# Redesigning a minibinder against alkylmercury lyase

The target was alkylmercury lyase from Streptomycetaceae.

Target sequence: MEIELWVVPDCPNQQLAEEQLRQALDDAGLPTTGFTTRVIADETEAERSGFTGSPTILINGHDPFAEPDATPSLTCRLYRTPDGLARAPDADLLRHALEDARRS

Starting minibinder, 84 residues: SKKKLKEFNMELKAALNLFKLDPKKYGKFFADLAKEGAKIDDKEKIEKIIEKNYPKFLKLGGKISLNDFKDIMHFLIKEAKKLQ

This is the structural model for those sequences.
């Protein structure tokens, strides 16, 4: 299982995303699983990679929260969570996505 | 300030786009309601104002659930408080 965190330079929400992802990994029974961080530094790289905003979490190259109409950009991203709109994915929803990826 | 207003308008567009709501059609409605809600400290009064305005949003052709409408409004009220 490969897990990546993609951010823009100096993303103010990077730590929040890391905290949510670590919590989800722990809750999914993956306490020793790590992730790599990639910095998306310009619009050309965003377009080439399909990056639709910071932070983004990829599980085996797939964004579990992908929006079908989102365009590549270096923007800050909003996430729908059970507690409302947030700046990073919800840890419980991430846990479900990790569990789903384990079954594949 | 003009900087804070630009940031609010950016967040407004981001929230509406997330729910596939056209900012040109719905932006003024949500902005005005969020600014009204930002003047209120009482959470129960904020909930009542949001719920009272949901039928008005539906009359404008809005098609999201009440819960999604509340999620947008709570986010925008929080952002609008930064303008004060």
């Amino acid at each position: 299982m490969e897990i990546e965190l993609w951010v823009v330079p100096d993303c103010p929400n990077q730590q929040l995303a890391e905290e949510q992802l670590r919590q989800a990994l722990d809750d999914a029974g993956l306490p020793t699983t790590g992730f790599t961080t990639r910095v998306i530094a310009d619009e050309t790289e965003a377009e080439r990679s399909g990056f639709t905003g910071s932070p983004t979490i990829l599980i085996n190259g797939h964004d579990p929260f992908a929006e079908p109409d989102a365009t590549p950009s270096l923007t800050c991203r909003l996430y729908r969570t059970p507690d409302g709109l947030a700046r990073a994915p919800d840890a419980d929803l991430l846990r479900h996505a990790l569990e789903d990826a384990r079954r594949s | 300030s003009k900087k804070k207003l630009k940031e609010f308008n950016m967040e407004l567009k981001a929230a509406l786009n997330l729910f596939k709501l056209d900012p040109k059609k719905y932006g003024k409605f949500f902005a005005d309601l969020a600014k009204e809600g930002a003047k209120i400290d009482d959470k129960e009064k904020i909930e009542k104002i949001i719920e009272k305005n949901y039928p008005k949003f539906l009359k404008l052709g809005g098609k999201i659930s009440l819960n999604d409408f509340k999620d947008i409004m709570h986010f925008l009220i929080k952002e609008a408080k930064k303008l004060q």

All structures were generated computationally, and the effects on binding were predicted from those structures rather than measured.

1. D71L replaced an aspartate in the binder's fourth helix that rested against target Gly84. The variant ranked lower, and the starting design remained the baseline. Leu71 kept Gly84 and reached target Leu85, while binder Leu18 traded target Arg80 for Glu67. The added hydrophobic contact may not have made up for that shift.

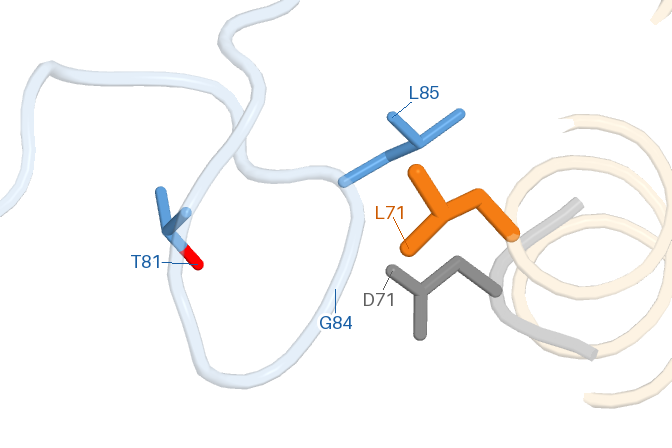
D71L beside target Thr81, Gly84 and Leu85, with the old side chain gray, the new one orange and target residues blue. Only one of the repeated predictions is pictured each time, with dashes for its possible hydrogen bonds; the description keeps to bonds found in a majority of the models.

2. A15L enlarged an alanine in the binder's first helix that only grazed target Leu78 and Leu85. Computed binding went down sharply. No reliable bound arrangement emerged, so the new contacts were unknown. A plausible reading is that the alanine sat in a gap too tight for leucine.

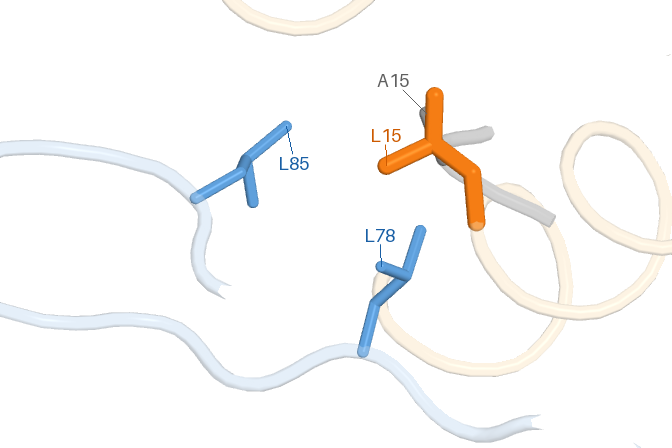
A15L with target Leu78 and Leu85.

3. F75M swapped an aromatic ring in the binder's fourth helix for a flexible chain. Phe75 had lain against target Leu78, Leu85 and Arg87. The variant was predicted to bind far worse and could not be placed on the target with confidence. Methionine is also hydrophobic, which suggests that the ring's shape or rigidity mattered.

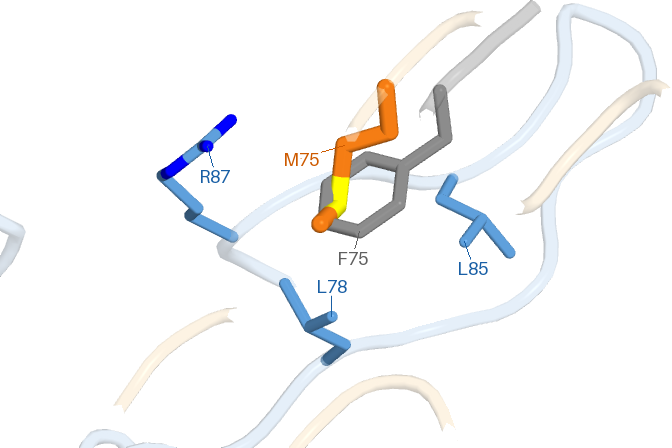
F75M among target Leu78, Leu85 and Arg87.

4. D68Q removed the charge from a fourth-helix aspartate that formed a salt bridge with target Arg80. The modelled interface deteriorated. Binder Gln68 only brushed the arginine, probably because a neutral amide lacks the carboxylate's attraction to a positive side chain.

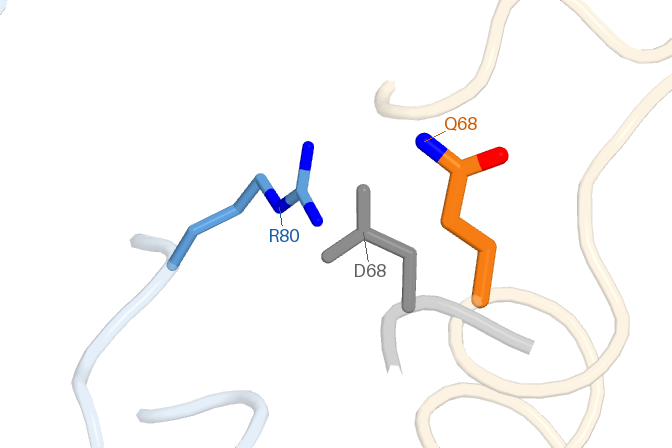
D68Q next to target Arg80.

5. F19H/F75L changed two binder phenylalanines. Phe19, in the first helix, had touched target Arg80 and Leu85, and Phe75 had touched target Leu78, Leu85 and Arg87. Predicted binding was reduced. His19 hydrogen-bonded to Arg80 and kept Leu85, while Leu75 held both leucines but lost Arg87. Binder Asp71 also left target Gly84. Smaller side chains may have covered this surface less well, though the loss cannot be assigned to either replacement.

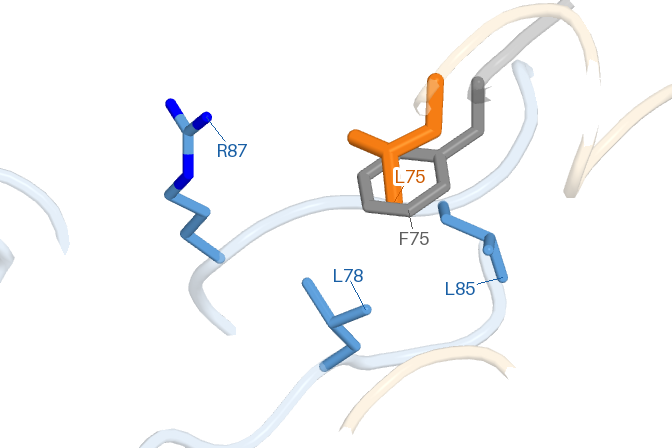
F75L with target Leu78, Leu85 and Arg87.

6. D71Y put a large aromatic side chain where binder Asp71 met target Gly84. The variant ranked far lower. It yielded no trustworthy model of the complex, so the idea that tyrosine was awkward to accommodate here remains a guess.

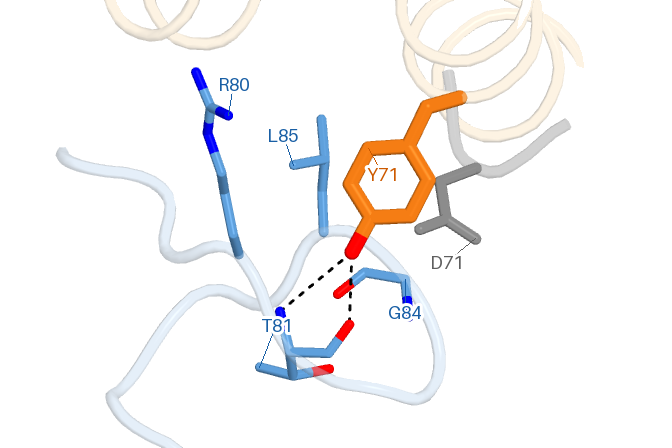
D71Y near target Arg80, Thr81, Gly84 and Leu85.

7. L18P introduced proline near the end of the binder's first helix, where leucine had contacted target Leu78 and Arg80. Predicted binding improved, and the variant became the baseline. Pro18 kept Arg80 but lost Leu78, so the contacts do not explain the gain. Proline restricts the backbone and may have altered how the helix end sat against the target.

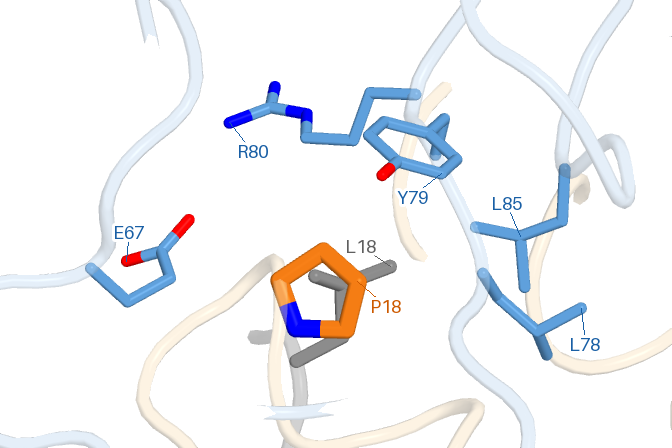
L18P with target Glu67, Leu78, Tyr79, Arg80 and Leu85.

8. F19I/D71N replaced the binder ring that lay on target Arg80 and Leu85, together with the aspartate beside target Gly84. Computed binding fell steeply from the new baseline, and the binder's placement became uncertain. Branched isoleucine may have been a poor substitute for a flat ring, but the lost charge at position 71 could also have contributed.

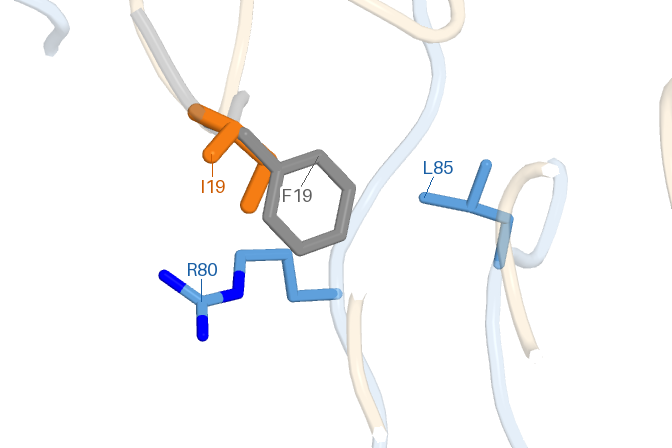
F19I with target Arg80 and Leu85, the variant superimposed on the earlier design's pose.

9. F75S left a small polar side chain where binder Phe75 had spanned target Leu78, Leu85 and Arg87. The variant was predicted to bind worse. Ser75 reached only Leu85, and a new contact between binder Met10 and target Thr75 apparently did not offset the missing ring.

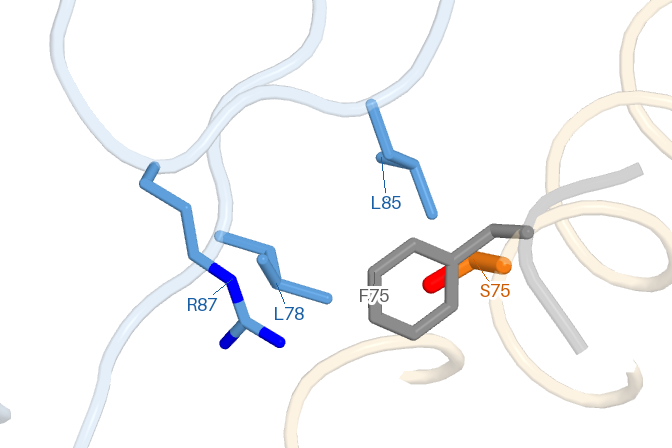
F75S facing target Leu78, Leu85 and Arg87.

10. E11L/D71Y replaced two binder acids: Glu11 in the first helix, salt-bridged to target Arg87, and Asp71, next to target Gly84. The variant ranked lower. Leu11 only skimmed target Asn13, Leu78 and Arg87, while Tyr71 kept Gly84 and hydrogen-bonded to the backbone of target Thr81. Binder Glu7 and Met10 gained target Pro12, and binder Ala14 gained target Cys76, but binder Pro18 lost target Arg80. Trading a salt bridge for loose packing may have been costly, although the two replacements' effects cannot be separated.

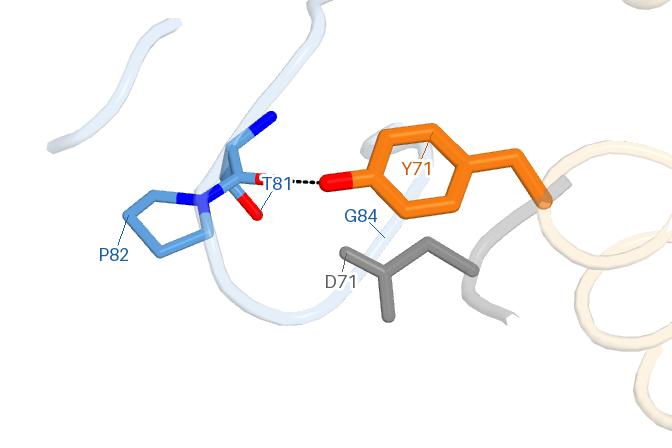
D71Y beside target Thr81, Pro82 and Gly84.

11. E11M exchanged the binder glutamate that paired with target Arg87 for a long, uncharged side chain. The modelled interface improved greatly, and E11M joined L18P in the baseline. Met11 lay against target Cys76 and Arg87. Binder Glu7, one helical turn away, took over the salt bridge, and both it and binder Met10 met target Pro12. Binder Pro18 and Asp71 let go of target Arg80 and Gly84, respectively. Unbranched methionine probably fitted where leucine had made only glancing contact, adding packing while the arginine still had an acidic partner.

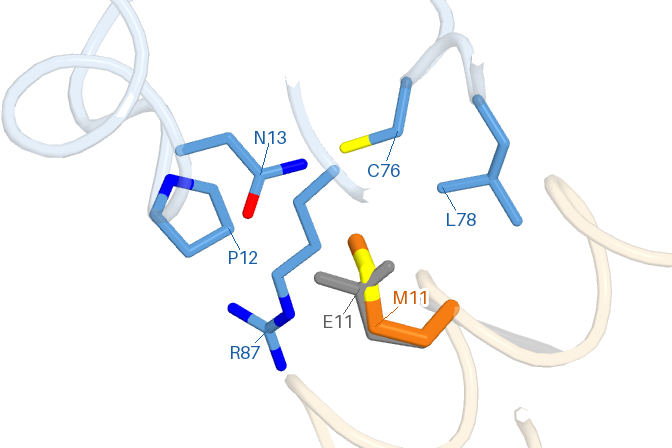
E11M with target Pro12, Asn13, Cys76, Leu78 and Arg87, the old binder superimposed on the new pose.

12. L5E added a charge at a first-helix position where leucine had no consistent contact with the target. Predicted binding was essentially unchanged, and the replacement was not kept. Binder Glu5 found no regular partner either, presumably because it lay outside the interface.

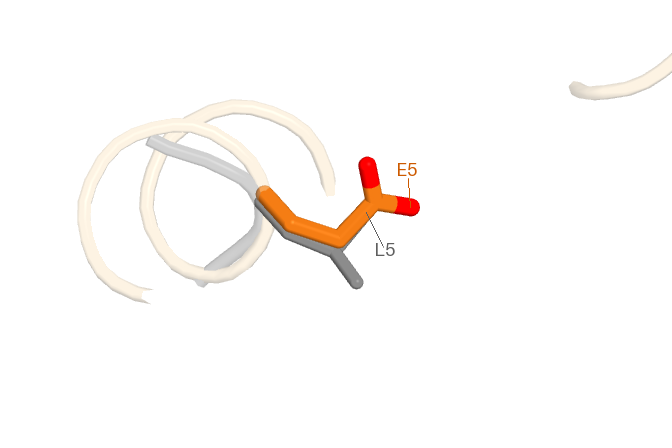
L5E, with no target residue close enough to draw.

13. F75E placed an acid where the binder's ring touched target Leu78, Leu85 and Arg87. Computed binding went down by a wide margin. Glu75 kept Leu85 and formed a salt bridge with Arg87, but lost Leu78. Binder Glu7 lost its own bridge to that arginine, and it and Met10 both left target Pro12. Binder Met11, Pro18 and Asp71 picked up target Leu78, Arg80 and Gly84, respectively. The new charge probably suited the leucine patch poorly and may have competed with Glu7.

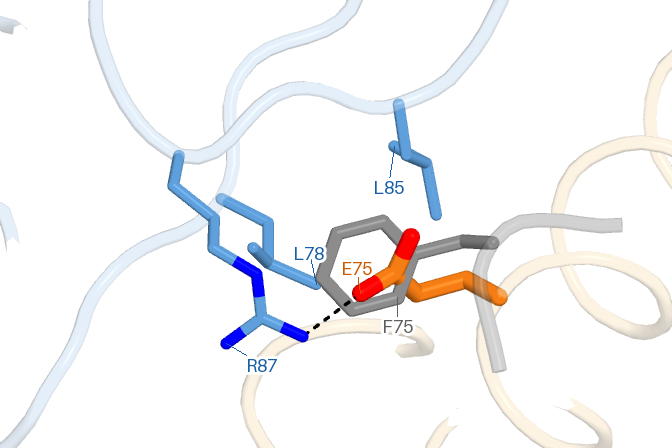
F75E among target Leu78, Leu85 and Arg87.

14. P18L/G37A restored leucine in the binder's first helix and added a methyl group in its second. Neither Pro18 nor Gly37 had a lasting target contact in the baseline. The variant ranked higher, and both replacements were carried forward. Leu18 touched target Glu67, Leu78 and Arg80 and made a backbone hydrogen bond to Arg80, while Ala37 stayed out of the interface. Binder Ala14 gained target Arg77, and binder Asp71 gained target Leu85. The salt bridges from binder Lys20 to target Asp69 and from binder Asp68 to target Arg80 disappeared. Leucine may have fitted better once Met11 was present, or alanine may have steadied its helix, but neither was tested alone on this baseline.

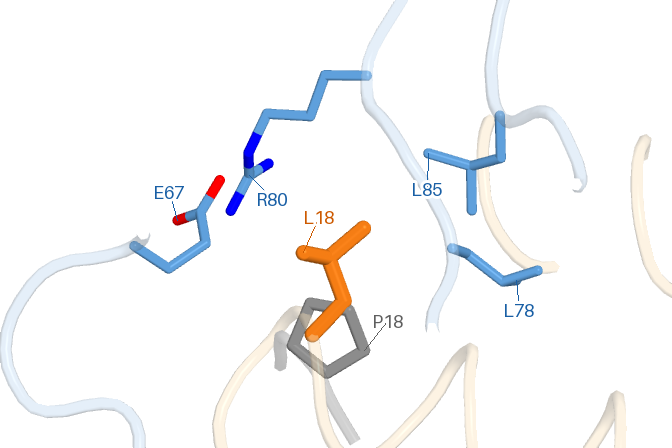
P18L with target Glu67, Leu78, Arg80 and Leu85.

15. D71P put proline into the binder's fourth helix, where the aspartate now leaned on target Leu85. The variant ranked about the same, so the baseline kept Asp71. Pro71 made only faint contact with that leucine, suggesting that the aspartate contributed little in this arrangement.

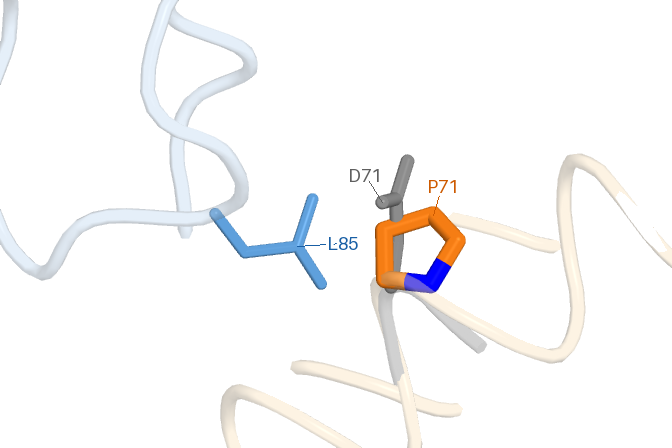
D71P next to target Leu85.

16. K45E reversed the charge of a lysine in the binder's third helix that had no regular target partner. Computed binding held about level, and the baseline stood. Glu45 was likewise unengaged, probably too distant for its charge to matter.

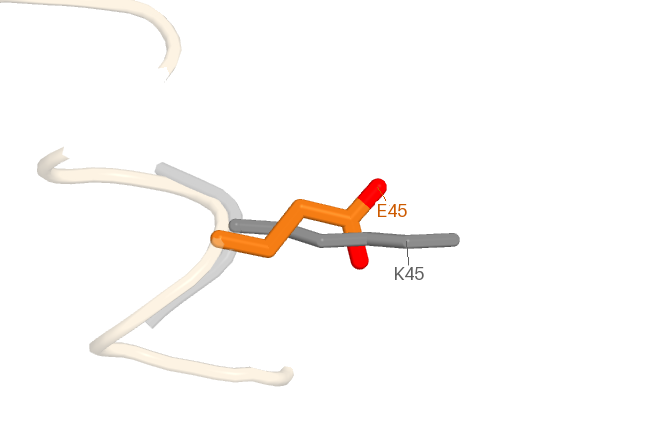
K45E, with no target residue within drawing range.

17. Y26F removed the hydroxyl from a tyrosine in the binder's second helix that made no sustained target contact. Predicted binding was about the same, and the replacement was dropped. Phe26 also stayed clear of the target, so the hydroxyl seemed to have little bearing on the interface.

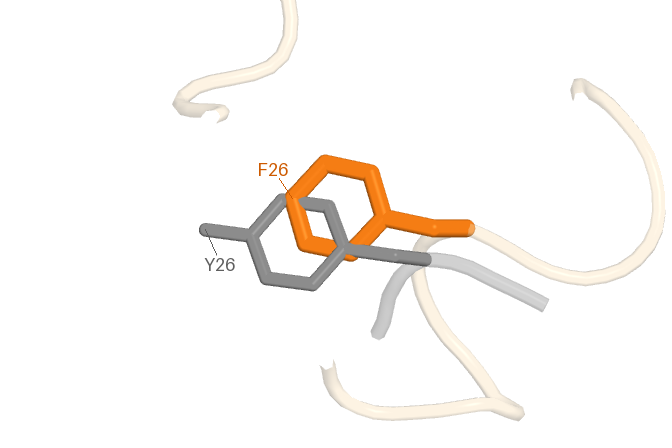
Y26F, with no target residue near enough to show.

The best design was variant 14, predicted to bind far better than the start and modelled with a confident interface. Because position 18 returned to leucine, its net difference from the start was just E11M/G37A.

Final sequence: SKKKLKEFNMMLKAALNLFKLDPKKYGKFFADLAKEAAKIDDKEKIEKIIEKNYPKFLKLGGKISLNDFKDIMHFLIKEAKKLQ

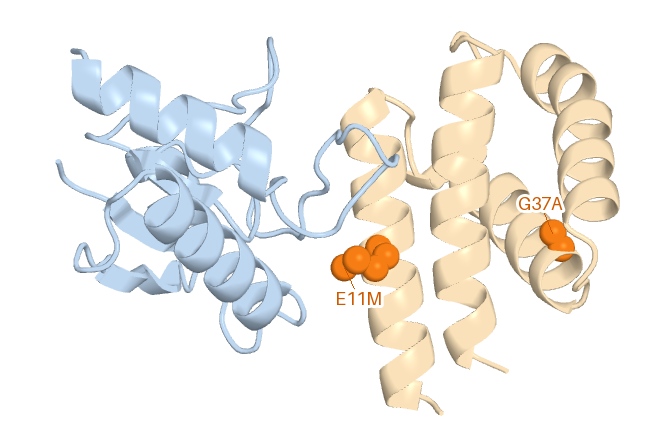
The final complex, with the target pale blue, the binder pale orange and side chains that differ from the start as orange spheres.

For this target, the predictions favor a binder whose first and fourth helices cover the loop from target Cys76 to Arg87. They favor phenylalanine at binder position 75, spanning target Leu78, Leu85 and Arg87, and methionine at position 11, against target Cys76 and Arg87. In the best model, binder Glu7 and Glu79 balanced that arginine's charge, although binder Lys82 left a like charge nearby. Binder Met10 and Ala14 extended the packing across target Pro12 and Cys76 to Leu78, while binder Leu18 and Phe19 flanked target Arg80. The evidence for those last two is weaker, since proline once outranked Leu18 and Phe19 was replaced only in double variants.

The predictions argue against removing the ring at binder position 75, enlarging Ala15 to leucine, or putting leucine or tyrosine at position 71. They also favor keeping binder Asp68 acidic wherever it pairs with target Arg80. Single replacements outside the interface, at binder positions 5, 26 and 45, made little difference to predicted binding.